# Recognition of a DUF4296 domain-containing protein by a nanobody

Target, a DUF4296 domain-containing protein: MVQRLAVLGLAVLIIAGCKKQEQTKFTPPPDGKVTKELADKYIKAAKALELAIVRHQTYIRDFMRRFKIDSLSQLQDTAFIREHPEVMDAWQRLQRRWKEAEQDAYRRAGLTEDAFNWIGMALTDTINADIREYVQKALTAE

Starting nanobody: QVQLVESGGGLVQVGGSLRLSCVVSGSISRIYTIGWYRQAPGKRREMVADIDPFGFTNYAGSVKGRFTISRDNAKKTSYLQMNNVKPEDTGVYYCRLWPFLDYWGQGTQVTVSS

The site was largely helical. The nanobody's first binding loop, CDR1, lay against target Glu50, Ile53 and Val54, while CDR2 reached toward Gln57, Ile60 and Leu72. CDR3 covered a mostly nonpolar target patch around Ala46, Leu49 and Phe116, and also met Arg4, Arg132 and Gln136. Residues are numbered sequentially along each chain, without an antibody numbering scheme.

All structures and binding effects were computed, and none was tested by experiment. Each design was made from the running best and compared with it.

## Design 1: I31F

I31F was predicted to bind far more weakly than the running best, here the starting nanobody. Binder Ile31 in CDR1 had rested against target Glu50, Ile53 and Val54. The variant gave no reliable pose, but a rigid ring may have been too bulky for this helix face.

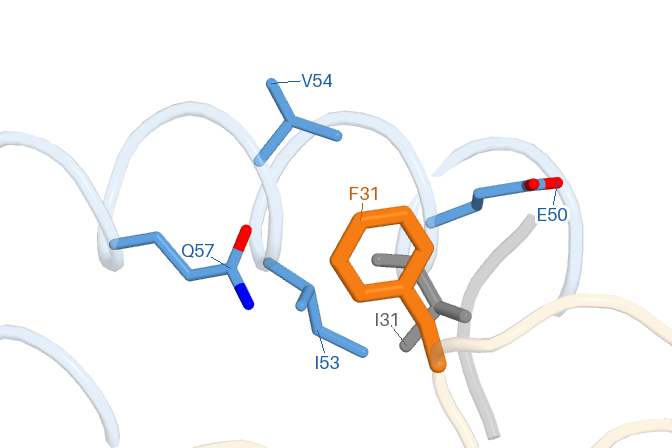
The I31F swap, with the old side chain gray, the new one orange, and target Glu50, Ile53, Val54 and Gln57 blue. Dashes in these pictures mark polar contacts in a single prediction; the text counts only contacts that most of the models share.

## Design 2: I28F and T33S

All told, the I28F and T33S variant was expected to bind more weakly. Both CDR1 positions were peripheral: binder Ile28 had grazed target Thr140, and binder Thr33 had grazed target Val7. These faint contacts did not explain the loss, and the new pose was uncertain.

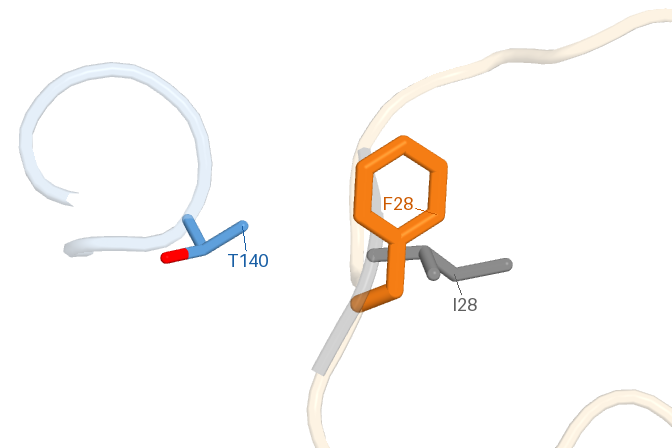
I28F laid onto the earlier pose, beside target Thr140.

## Design 3: D102P

The D102P variant showed much poorer predicted binding. Binder Asp102 in CDR3 had formed a salt bridge with target Arg4, touched Thr124 and made a backbone hydrogen bond to Arg132. No dependable pose emerged. Proline restricts the backbone and lacks an amide hydrogen, so it may have distorted the loop.

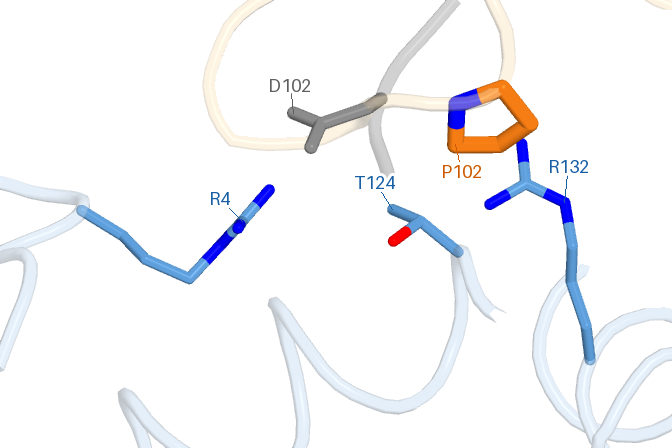
D102P laid onto the earlier pose, with target Arg4, Thr124 and Arg132.

## Design 4: F56T

The binder bearing F56T was modelled as engaging the target far less tightly. Binder Phe56 in CDR2 had covered target Gly9 and Leu72. The variant could not be placed with confidence, but threonine was plausibly too small and polar for that surface.

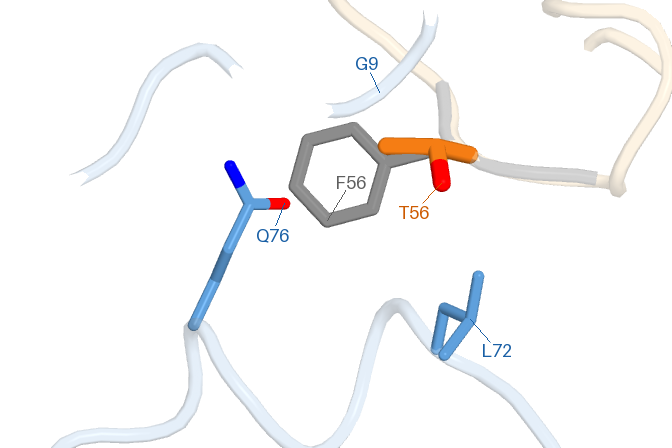
F56T superposed on the earlier pose, with target Gly9, Leu72 and Gln76.

## Design 5: L101Q

With L101Q, the computed interface was worse than that of the running best. Binder Leu101 in CDR3 had leaned on target Arg132 and Gln136, polar residues whose carbon stems can support nonpolar packing. Glutamine perhaps served less well there, although its placement was unresolved.

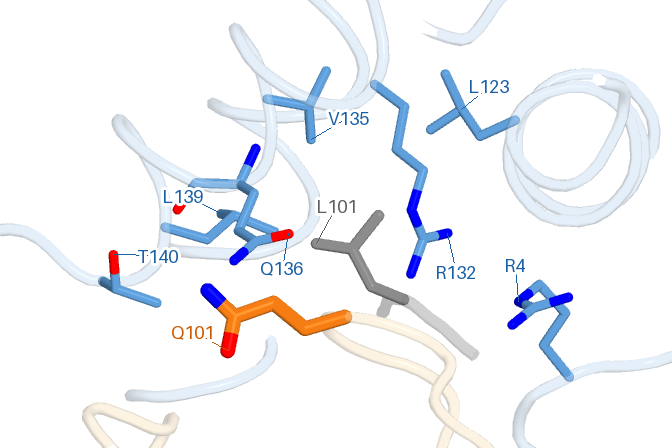
L101Q superposed on the earlier pose, near target Leu123, Arg132, Val135 and Gln136.

## Design 6: P99Q and D102G

When P99Q and D102G were applied, binding was expected to weaken. Binder Pro99 had packed against target Arg4 and Leu5, with a backbone hydrogen bond to Arg4, the salt-bridge partner of binder Asp102. Removing proline and adding glycine may have loosened CDR3, but the pose was doubtful and neither swap was isolated.

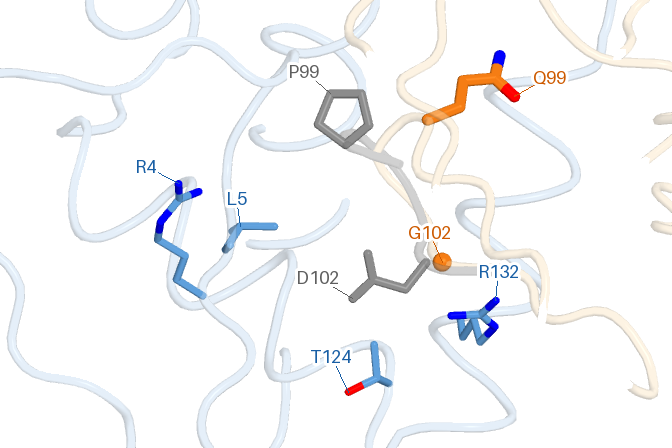
P99Q and D102G with target Arg4, Leu5, Thr124 and Arg132.

## Design 7: S27T and F100Y

Against the running best, S27T with F100Y was predicted to be far weaker. Binder Ser27 had only brushed target Thr140. Binder Phe100 had nestled among target Ala46, Leu49, Glu50 and Phe116, with a backbone hydrogen bond to Tyr42. Burying a hydroxyl there could be costly, though paired swaps and an unsettled pose left the cause open.

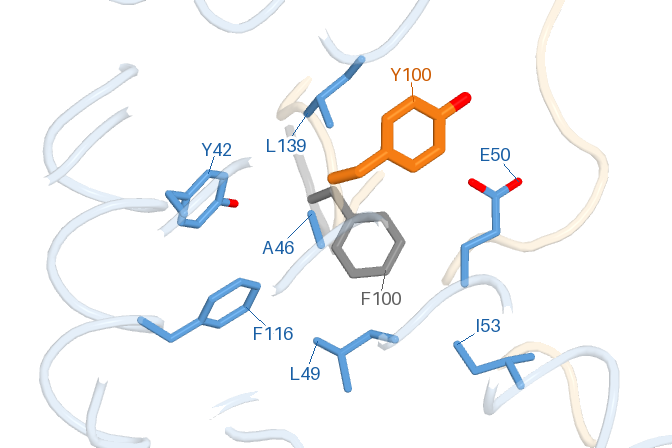
F100Y among target Tyr42, Ala46, Leu49, Glu50 and Phe116.

## Design 8: D52W

Overall, the D52W variant was computed to bind more weakly. Binder Asp52 in CDR2 had made only glancing contact with target Val7 and Leu8. Tryptophan may have crowded this space, but no trustworthy pose was available to show it.

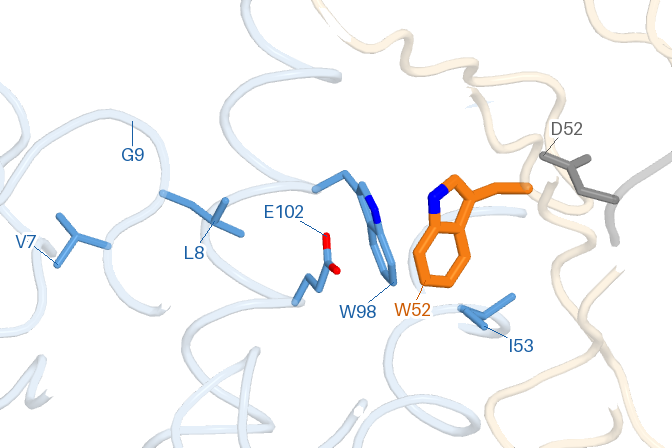
D52W near target Val7, Leu8, Gly9 and Ile53.

## Design 9: P99T and L101Y

The P99T and L101Y variant showed much poorer modelled binding and no well-defined pose. Binder Pro99 had met target Arg4 and Leu5, and binder Leu101 had met target Arg132 and Gln136. Altered loop shape, added aromatic bulk or both could have been responsible.

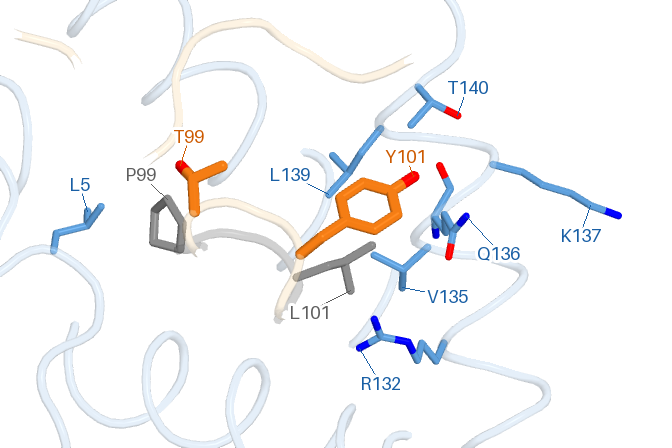
P99T and L101Y laid onto the earlier pose, near target Leu5, Arg132 and Gln136.

## Design 10: I31F and W98F

The binder bearing I31F and W98F was predicted to engage the target far less tightly. Binder Trp98 had scarcely reached target Arg4, whereas binder Ile31 had sat on the helix carrying target Ile53. The new pose was unclear, but I31F had caused a large loss alone and probably sufficed here.

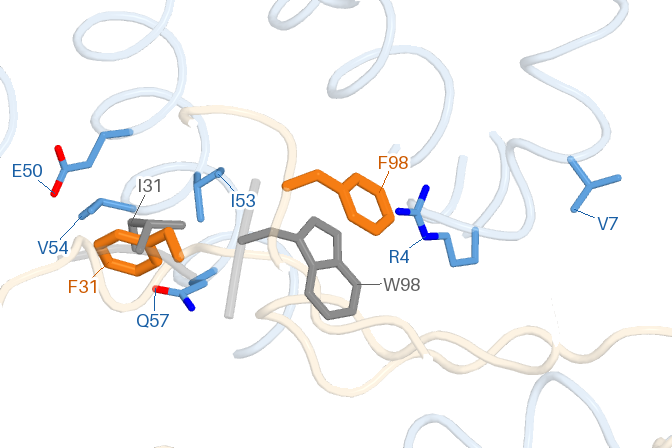
I31F and W98F with target Arg4, Glu50, Ile53 and Val54.

## Design 11: T33S

With T33S, the predicted interface was better, and this design became the running best. Binder Thr33 had skimmed target Val7, and serine made no lasting contact, so the contacts did not explain the gain. The result did point to I28F as the liability in design 2.

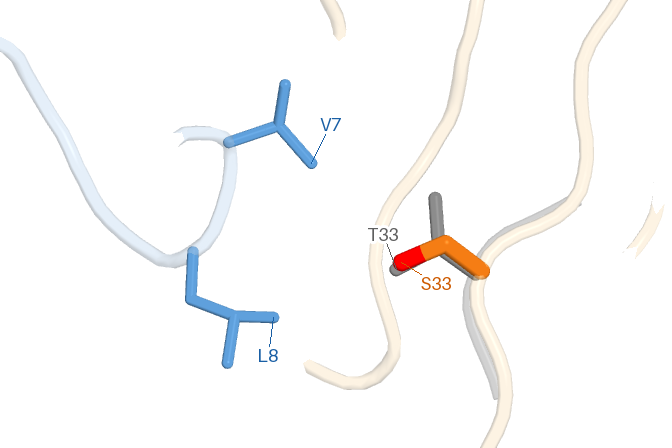
T33S beside target Val7 and Leu8.

## Design 12: R30H and D102Y

When R30H and D102Y were applied, binding was expected to weaken greatly. Two salt bridges vanished, binder Arg30 to target Glu50 and binder Asp102 to target Arg4, as did the backbone hydrogen bond to target Arg132. In a different pose, binder His30 had no steady partner and binder Tyr102 lay against target Gln136 and Leu139. Neither swap could be singled out.

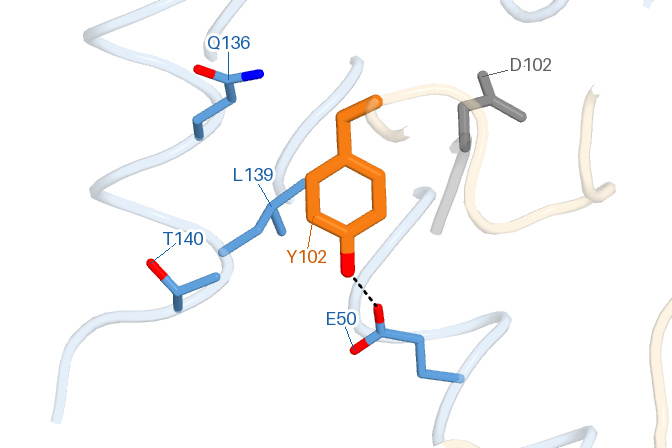
D102Y near target Gln136 and Leu139, with the old binder laid onto the new pose.

## Design 13: F56I and P99S

Against the running best, F56I with P99S was predicted to be stronger, and both swaps were carried forward alongside T33S. Binder Phe56 had by then contacted target Leu72, Leu75, Gln76 and Trp91, of which isoleucine kept Leu72 and Trp91. Binder Ser99 gave up proline's contacts and only grazed target Leu139.

The pose shifted, removing binder Thr57's backbone hydrogen bond to target Gln76. Target Arg4 lost its salt bridge with binder Asp102, but also its closeness to the like-charged binder Arg96. Relief of that repulsion may have helped, though the credit could not be divided between the swaps.

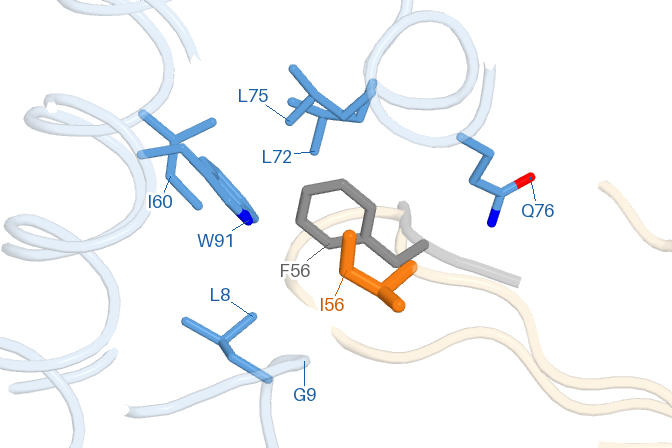
F56I with target Leu72, Leu75, Gln76 and Trp91.

## Design 14: F54Y

All told, the F54Y variant was expected to bind more weakly. Binder Phe54 in CDR2 had spanned target Ile53, His56, Gln57 and Ile60, and tyrosine retained only the last two. As the pose moved, binder Ile31 left target Glu50, and binder Pro53 lost its backbone hydrogen bond to target Gln57. The hydroxyl apparently unseated the ring.

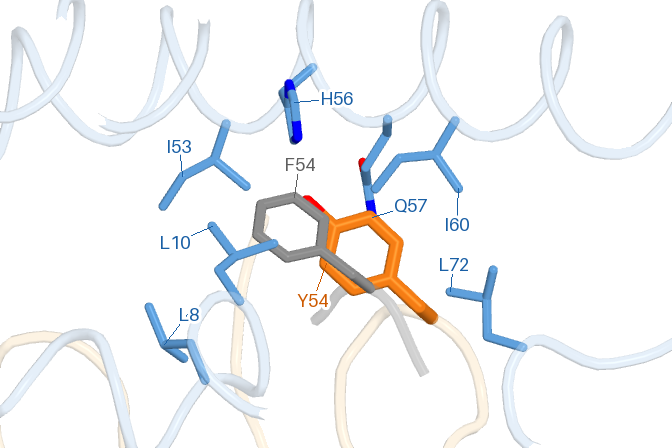
F54Y against target Ile53, His56, Gln57 and Ile60.

## Design 15: D102A

The D102A variant showed better predicted binding and became the running best. Binder Asp102 had retained only its backbone hydrogen bond to target Arg132, which alanine preserved. A shift in pose also brought binder Trp98 against target Phe116. With the salt bridge already gone, alanine may have avoided the cost of stripping water from an unpaired charge.

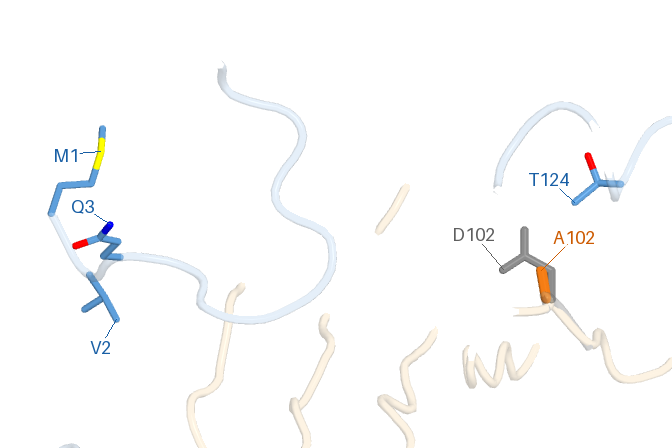
D102A near target Met1, Val2, Gln3 and Thr124.

## Design 16: S29G

The binder bearing S29G was modelled as engaging the target about as tightly as the running best, and the swap was not kept. Binder Ser29 in CDR1 had hydrogen-bonded to target Glu50. Glycine made no steady contact, and the shifted pose parted binder Trp98 from target Phe116. The contacts did not reveal why these losses cost so little.

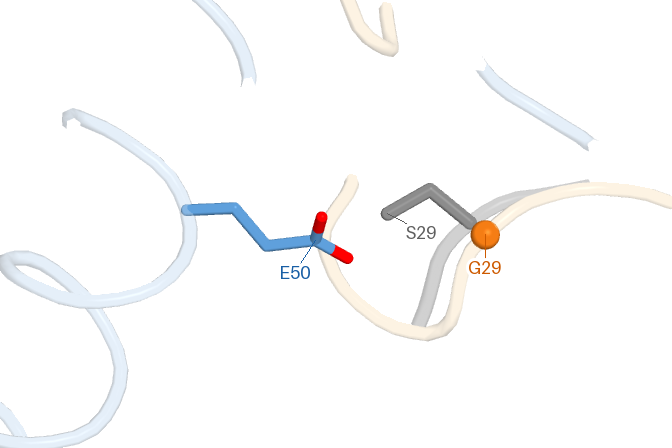
S29G beside target Glu50.

## Design 17: F54Y with Ala102 in place

With F54Y on the newer background, the computed interface was far worse. Binder Phe54 had also reached target Trp98, a contact that tyrosine lacked. The pose shifted, and binder Pro53, Trp98 and Phe100 lost their packing against target Ile53, Phe116 and Glu50, respectively. Once more, a single hydroxyl seemed to disturb contacts beyond its own loop.

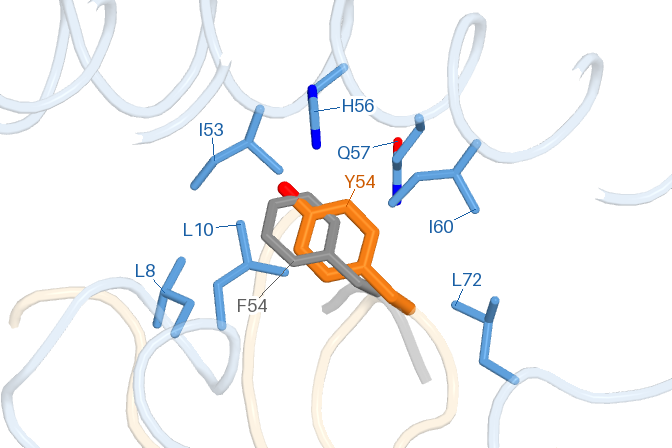
F54Y with target Leu8, Ile53, His56, Gln57 and Ile60.

## Design 18: I31R and L101K

When I31R and L101K were applied, binding was expected to weaken sharply. Binder Ile31 had lain on target Glu50, Ile53 and Val54, and binder Leu101 on target Leu123, Arg132, Val135 and Gln136. Both swaps put positive charge into nonpolar packing, the lysine near a target arginine. Either could have hurt, and no reliable pose was found.

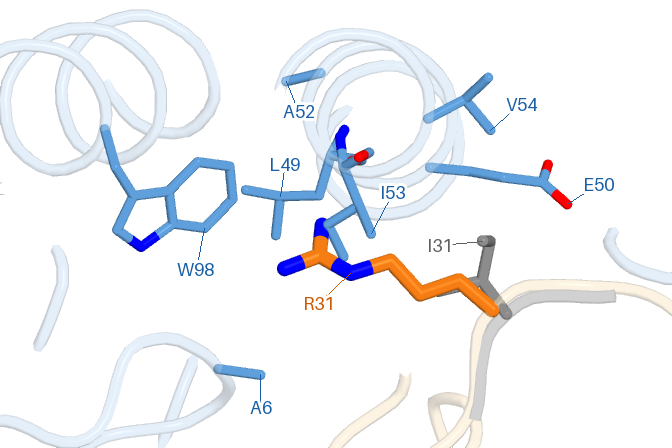
I31R laid onto the earlier pose, near target Glu50, Ile53 and Val54.

## What the target wants from a binder

The overall best was design 15, carrying T33S, F56I, P99S and D102A. Its interface was confidently modelled, and its predicted binding was far better than that of the starting nanobody.

Final sequence: QVQLVESGGGLVQVGGSLRLSCVVSGSISRIYSIGWYRQAPGKRREMVADIDPFGITNYAGSVKGRFTISRDNAKKTSYLQMNNVKPEDTGVYYCRLWSFLAYWGQGTQVTVSS

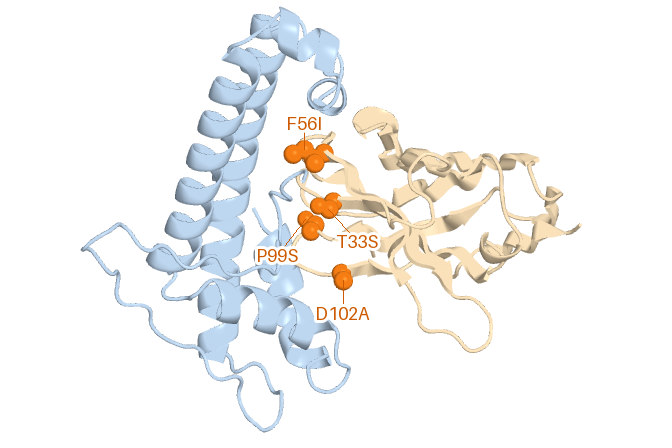
The final complex, with the target pale blue, the binder pale orange and the side chains that differ from the start as orange spheres.

The predictions favored closely fitted nonpolar side chains on the target's helices. Binder Ile31 and Phe54 covered the target face from Glu50 to Ile60, binder Phe100 occupied the patch around target Ala46, Leu49 and Phe116, and binder Leu101 lay by target Leu123 and Val135. At binder position 56, isoleucine supplied enough hydrophobic surface for target Leu72 and Trp91. Backbone hydrogen bonds to target Tyr42, Gln57 and Arg132 accompanied this packing, and target Arg4 paired with binder Asp50.

Small residues were favored at binder position 33 and, once its salt bridge was gone, at 102, while serine at 99 was supported only together with Ile56. The predictions disfavored aromatic bulk at binder positions 31 and 52 and probably 28, a hydroxyl on Phe54, polar replacements at 56 and 101, and proline at 102. Tyrosine at 100 and positive charge at 31 or 101 also looked unfavorable, though only on the evidence of paired swaps.